User: What surface does this minibinder cover on its target, a tetratricopeptide repeat protein from Burkholderiales?

Target: MRLRPAALAFLLAFVSVAASADDLTNAQRLWLAGQRSAAVTEVEQALARAPDDLQLRFALGVMRMELGDRKVAEDIFTRITQDFPDLADPYNNLAVLHAASGELDEAKAALEQALRLQPEHAQAQENLGDVLMRLALRAYERAQKLSLTPSDALSTKITRTLALTRELQPR

Starting binder: MSEKIELIIELIILLIAFILFLIKFKKYIKEVKEFEKEYKKNGGPDPAVEQIYKFRGKRYQKLFKEKMKQGKALIEDLEEVLNQ

Folding the sequences together gives this model.
């Protein structure tokens, strides 16, 4: 008996998912062991076999972001948002990249999109708090430039806000 | 009648594929849980690993729900055909 094409496609989809899961676990172990280049190579080789695999694409974007390859990571997450516009996590990561580039308005917009899609996204909410604090610092510095006389209260706000901003690690 | 028999056979093959999915998915969940224990036991979260792991978990939970719904529909379709 021959399977109809739809039944065959359904069966083949199971195999593809299982294979990519094993490859990603191996890459994450390499990454934890400090072998970051080998981990990226493992993910890239797995993507050559399954170019549209969402978990592998997301993992590569995260690894590239952590390695400081901001433009590569931004391209990866932008393409994921185009293919899967209902996923909050890629928007959160775009916001982290925007914030690292000093693009605070863009970071805020991306975080608001992430929270619109997933209101319970705790990391996105914390990242939004961090971005808003940096935006507040920008507004305080602007207020200081517009002021005709020094303000001790404004200087204190700037100093304390700046100190807290320097402790942040966006994620 | 031959058409009905072919439909029943196709539904059974799809149900076998669904069972194979459940077996592989259970193996995958076991591996992820073992990795999670190893990751937490070693004491220091790696931001990249944590983010990738959580994203993977969300996606596989969604996939599991979708495949369970499809499997239930397959069983109902087979029961309907057998009762004709």

Reply: It covers a hydrophobic stretch around target F10 and F14, then a helical surface bearing Q28, W31, L32, F58 and V62, edged by polar D89 and N93. The binder has two helices joined by a loop around its position 46. All structures and binding outcomes here are computed estimates, with nothing measured.

User: What does the binder mutation Q to S at position 51 do?

Reply: Computed binding goes down. Q51, on the second helix, lies against target F58 and V62 and hydrogen-bonds to N93. Serine may be too short to reach them, though the mutant cannot be placed reliably.

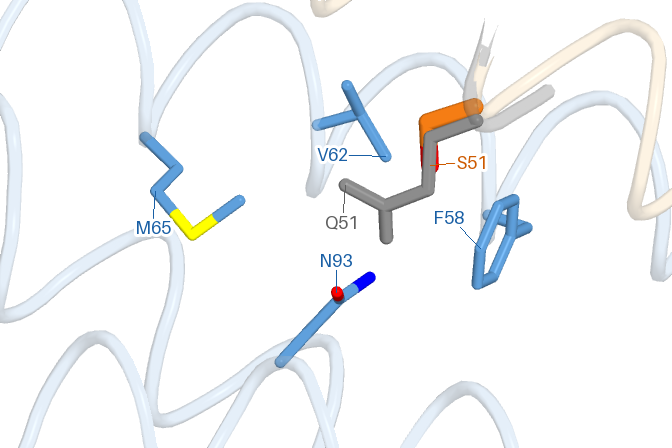
Q to S at position 51 (old side chain gray, new orange), with target F58, V62, M65 and N93 in blue. Only one of the repeated predictions is pictured each time, with dashes for its possible hydrogen bonds; some don't hold up in repeat predictions, and the text doesn't count them.

User: And I to Q at position 13?

Reply: Predicted affinity is higher, making this the best design so far. On the first helix, isoleucine only grazes target L3, while glutamine rests against it. Farther along, binder E31 gains a hydrogen bond to target T25, and binder E34 replaces E38 in a salt bridge to target R29. The benefit may come from the helix settling differently.

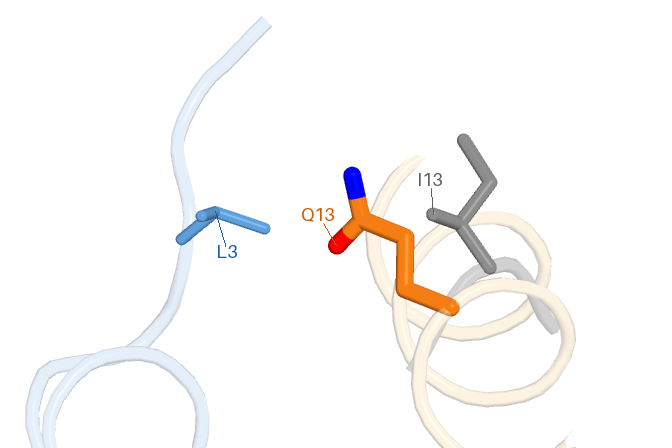
I to Q at position 13 beside target L3, with the old binder overlaid on the new pose.

User: What about K to E at position 24, Y to I at 39 and L to D at 63?

Reply: This is a predicted gain, and all three carry forward. Binder E24 keeps the contact with target A18 and adds F14, presumably through its carbon stem. Binder I39 just brushes target L32, while D63 gives up leucine's contacts with target F10 and F14. No single mutation can take the credit.

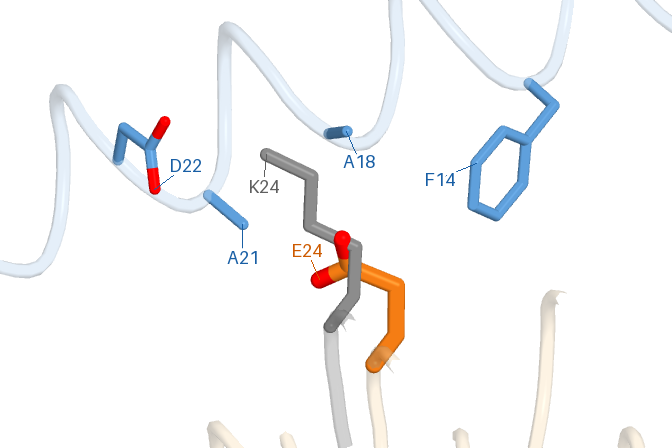
K to E at position 24, with target F14, A18, A21 and D22.

User: F to H at position 55, R to K at 59 and K to R at 62?

Reply: Computed binding falls sharply. Binder F55 nestles among target L54, Q55, F58, L87 and D89, whereas the smaller, more polar histidine keeps only F58. Binder position 59 loses most of its contact with target L54 and Q55, and 62 loses its salt bridge to target D86. Preserving charge does not guarantee preserving contacts.

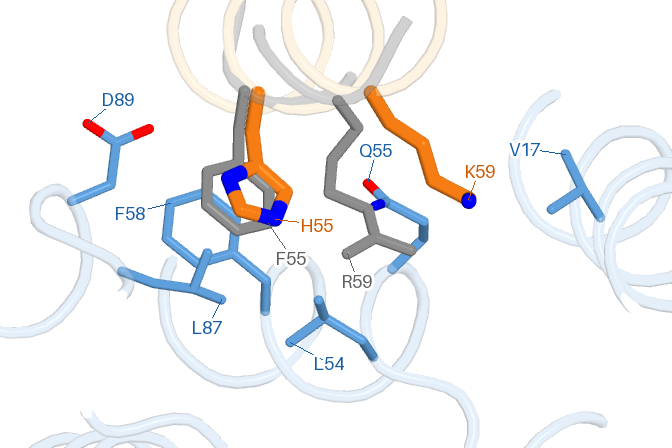
F to H at position 55 and R to K at 59, with target L54, Q55, F58, L87 and D89.

User: E to T at position 31 and E to K at 50?

Reply: The predicted loss is large. Threonine removes a negative charge near target D22 but loses the hydrogen bond to target T25. Neither residue at binder position 50 makes a steady contact. Binder V49 and R56 also lose hydrogen bonds, suggesting a wider disturbance.

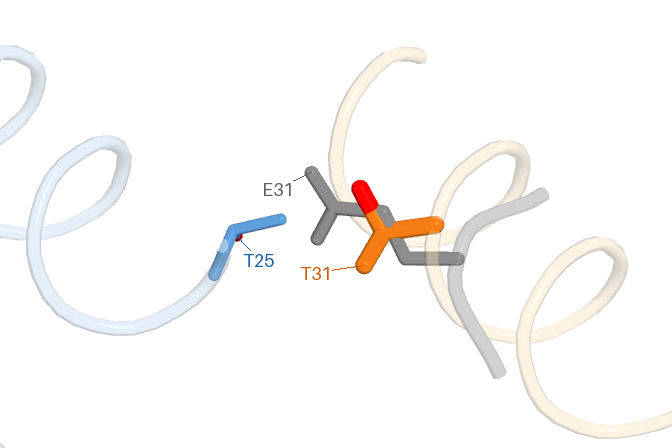
E to T at position 31 beside target T25.

User: Q to I at position 13, E to D at 34 and D to E at 46?

Reply: Predicted affinity is much lower. Binder position 13 shifts from target A7 to M1 and L3, and the shorter D34 loses the bridge to target R29. In the binder's loop, E46 still bonds to target W31 and gains a bridge to R36, but leaves L32 and approaches the negatively charged E66. Any of these could contribute.

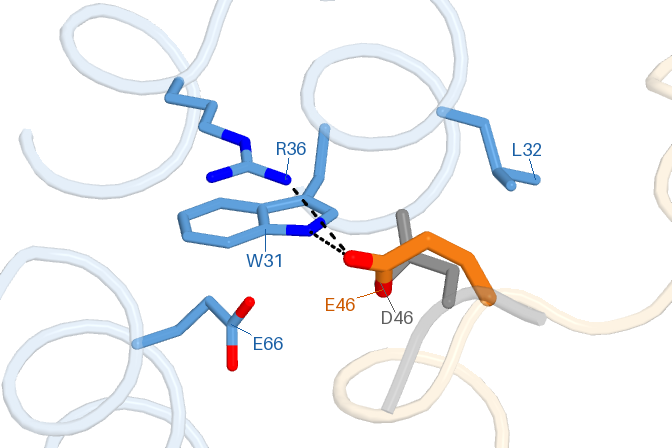
D to E at position 46, with target W31, L32, R36 and E66.

User: E to D at position 10?

Reply: Computed binding is about the same, so E10 stays. Neither acid holds a steady target contact in this comparison.

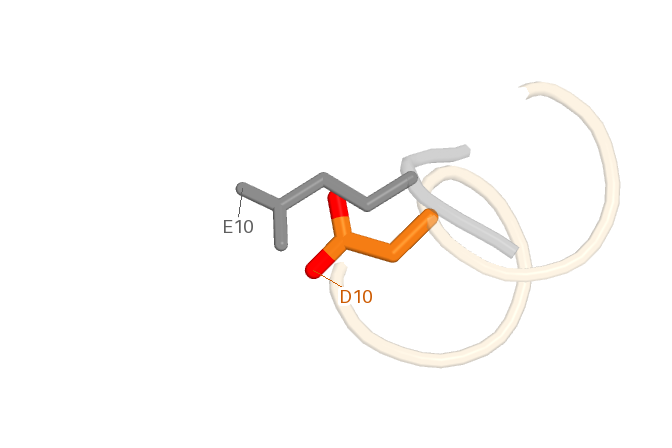
E to D at position 10, with no target residue close enough to draw.

User: D to Q at position 46 and P to Q at 47?

Reply: The predicted effect is neutral, and neither is kept. Binder Q46 retains target L32 but loses the hydrogen bond to W31. Binder position 47 trades contact with target R171 for a glancing one with E66. The bond to target W31 may therefore be dispensable.

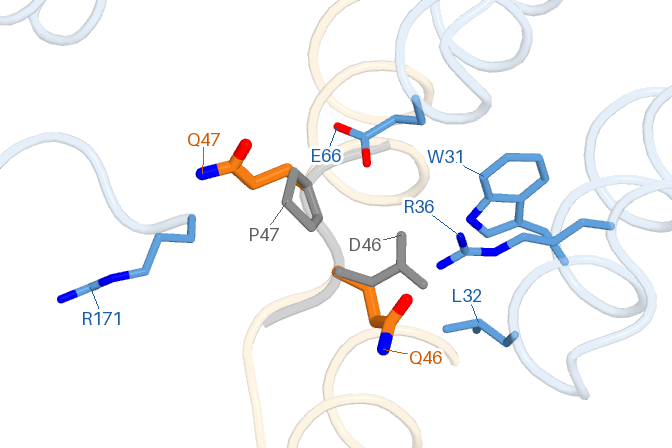
D to Q at position 46 and P to Q at 47, with target W31, L32, R36, E66 and R171.

User: D to E at position 77?

Reply: Predicted affinity is essentially unchanged, and D77 remains. The charge is conserved, and neither side chain engages the target consistently here.

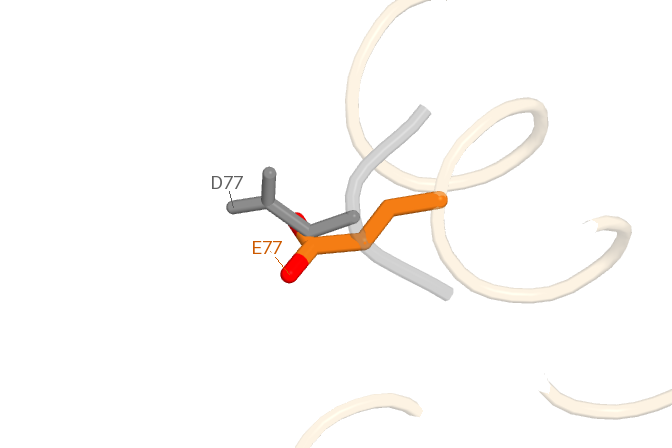
D to E at position 77, with no target residue near enough to show.

User: Q to Y at position 13 and R to L at 59?

Reply: The predicted effect is strongly negative. In the best design so far, Q13 touches target A7, and R59 lies along target L54 and Q55. The mutant has no dependable bound arrangement, so contacts cannot show which mutation matters.

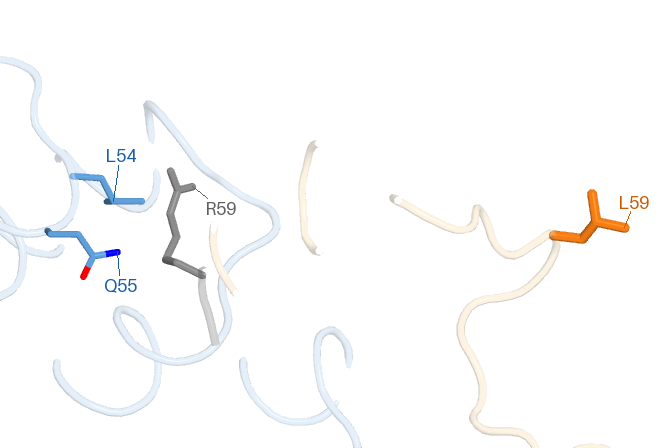
R to L at position 59 near target L54 and Q55, with the mutant overlaid on the earlier pose.

User: Q to L at position 13, L to Y at 20 and F to M at 55?

Reply: Computed binding drops steeply. The original residues contact target A7, F14 and the pocket around F58, respectively. Flexible methionine may fill that pocket less well than a flat ring, but the mutant's placement is uncertain and three residues change together.

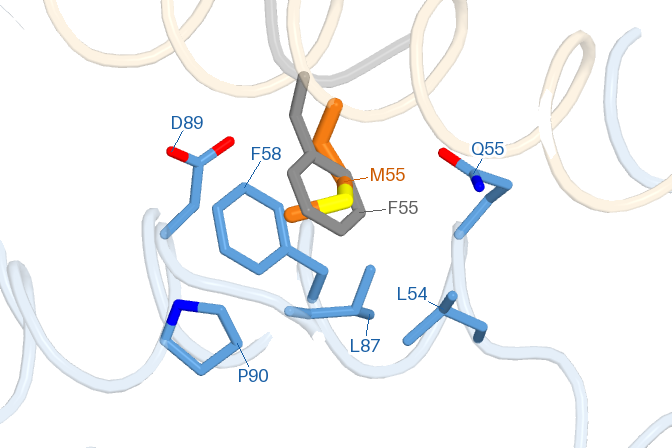
F to M at position 55, with target L54, Q55, F58, L87, D89 and P90.

User: I to R at position 9, E to D at 34 and E to M at 38?

Reply: Together they give a predicted loss. Binder R9 brings positive charge near target R4, and D34 again loses the bridge to target R29. Methionine touches target L32, as glutamate does. Poorer electrostatics is a plausible cause.

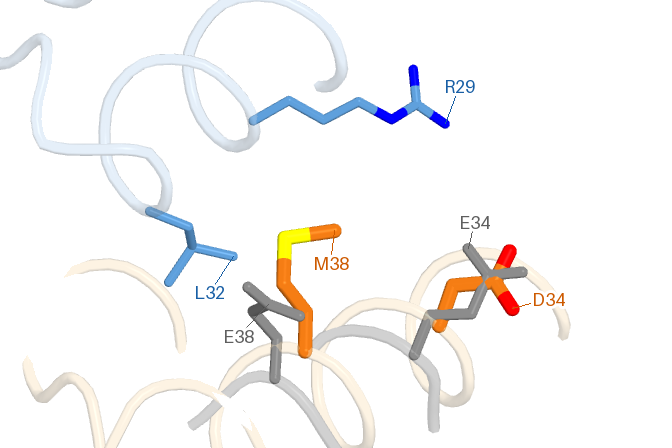
E to M at position 38 and E to D at 34, with target R29 and L32.

User: L to F at position 20, A to M at 48 and F to R at 55?

Reply: Predicted affinity is far lower, and no trustworthy complex emerges. Binder L20 normally meets target F14, and the small A48 sits against target W31. Larger residues might crowd those sites, while arginine would put a charge in the largely hydrophobic pocket that binder F55 occupies.

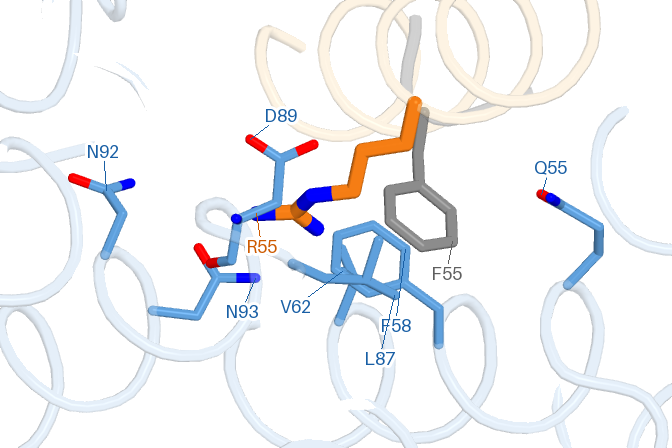
F to R at position 55, overlaid on the earlier pose, with target Q55, F58, V62, L87 and D89.

User: L to H at position 20, E to I at 24 and K to R at 62?

Reply: The predicted effect is negative. Binder H20 and I24 preserve the contacts around target F14, but R62 loses lysine's bridge to target D86. Binder R56 also lets go of target L24 and T25. Those losses may explain the decline.

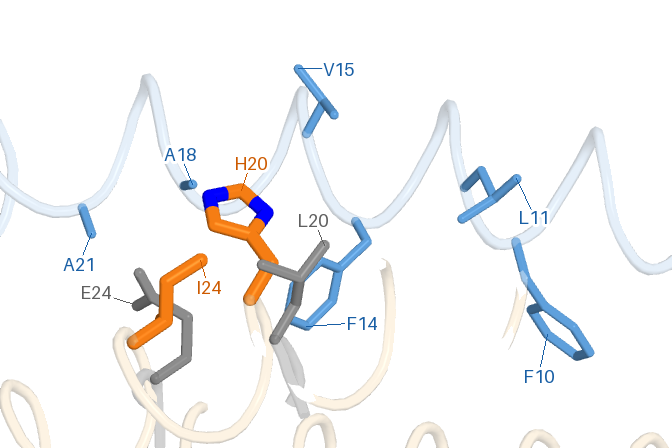
E to I at position 24 and L to H at 20, with target F10, L11, F14 and A18.

User: L to R at position 20 and N to V at 42?

Reply: Computed binding goes down. Arginine still touches target F14, but binder E24 no longer does, and valine loses asparagine's faint contact with target L32. A charge at binder position 20 may suit its hydrophobic surroundings poorly.

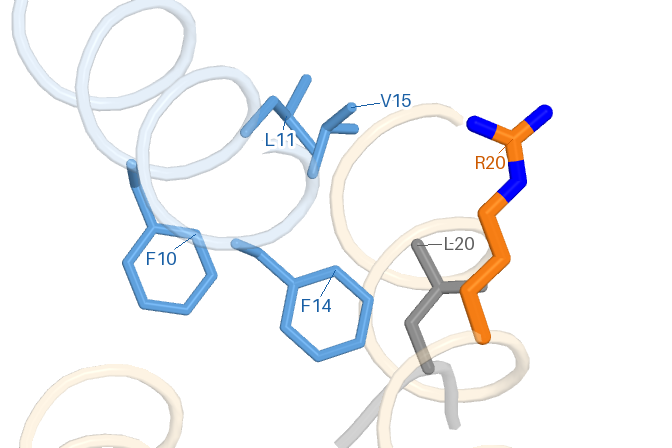
L to R at position 20, with target F10, L11, F14 and V15.

User: K to I at position 67 and E to K at 76?

Reply: Computed binding goes up, and both join the best design so far. Binder I67 rests on target F10, where lysine has no steady contact, while position 76 engages nothing either way. Elsewhere, binder I16 gains target L11 and binder N42 bonds to the backbone of target L32, though some second-helix contacts disappear. Covering an aromatic ring with a hydrophobic side chain plausibly helps, but neither mutation is tested alone.

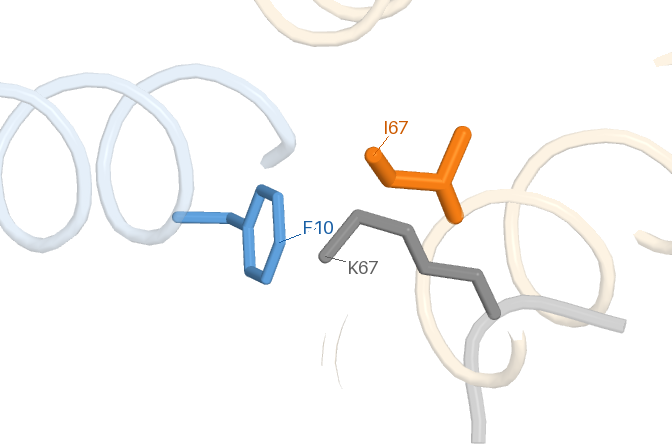
K to I at position 67 beside target F10.

User: K to L at position 4?

Reply: Predicted affinity holds level, so K4 stays. Near the start of the first helix, neither residue has a lasting target contact.

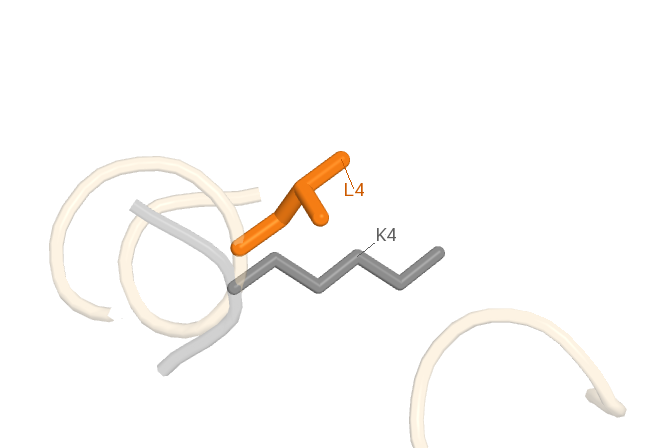
K to L at position 4, with no target residue within drawing range.

User: P to E at position 47 and V to I at 49?

Reply: The result is a predicted loss. Binder E47 gains a salt bridge to target R171, but I49 loses valine's backbone hydrogen bond to target Q28 and its contact with L32. Binder N42 loses its hydrogen bond too. The extra methyl group may disturb a close fit.

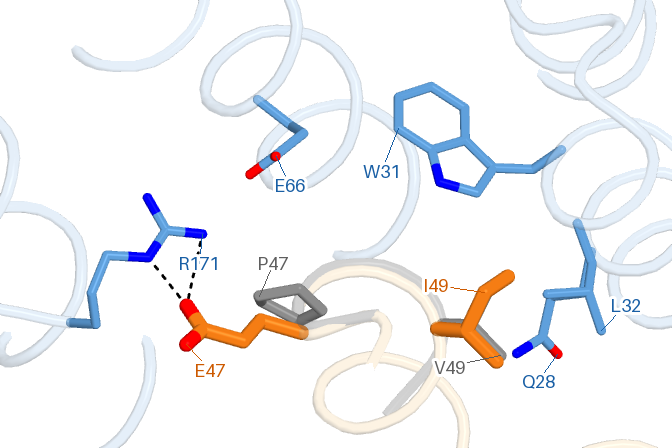
V to I at position 49 and P to E at 47, with target Q28, W31, L32, E66 and R171.

User: Which design is best overall?

Reply: It combines I to Q at position 13, K to E at 24, Y to I at 39, L to D at 63, K to I at 67 and E to K at 76. Its predicted affinity is far higher than the starting binder's, and its interface is confidently modelled.

Final binder: MSEKIELIIELIQLLIAFILFLIEFKKYIKEVKEFEKEIKKNGGPDPAVEQIYKFRGKRYQKDFKEIMKQGKALIKDLEEVLNQ

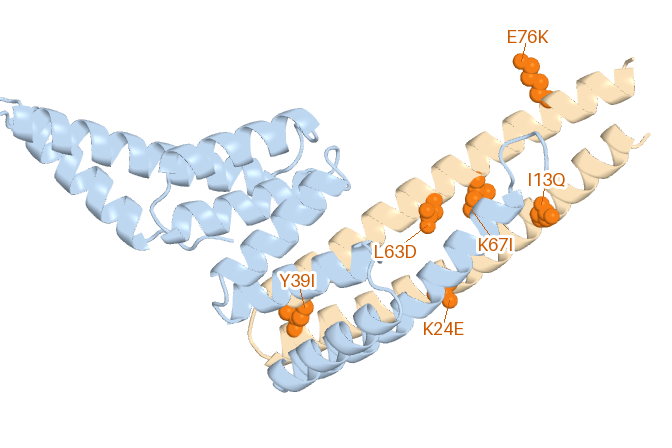
The final complex, with the target pale blue, the binder pale orange and mutated side chains as orange spheres.

User: What does this target want from a binder?

Reply: The predictions favor a second helix with aromatic F55 and aliphatic I52 against the surface around target F58 and V62, flanked by hydrogen-bonding binder residues Q51 and R56. Compact A48 and V49 suit the area around target W31, while hydrophobic L20 and I67 cover target F14 and F10. On the first helix, they favor glutamine over isoleucine at 13, and glutamates at 31 and 34 long enough to reach target T25 and R29.

They disfavor shortening binder residues 31, 34 or 51, replacing the phenyl ring at 55, enlarging 48 or 49, and placing positive charge at 9 or 20. Most of these preferences are inferred from combined mutations, with only those at 13 and 51 supported by single changes.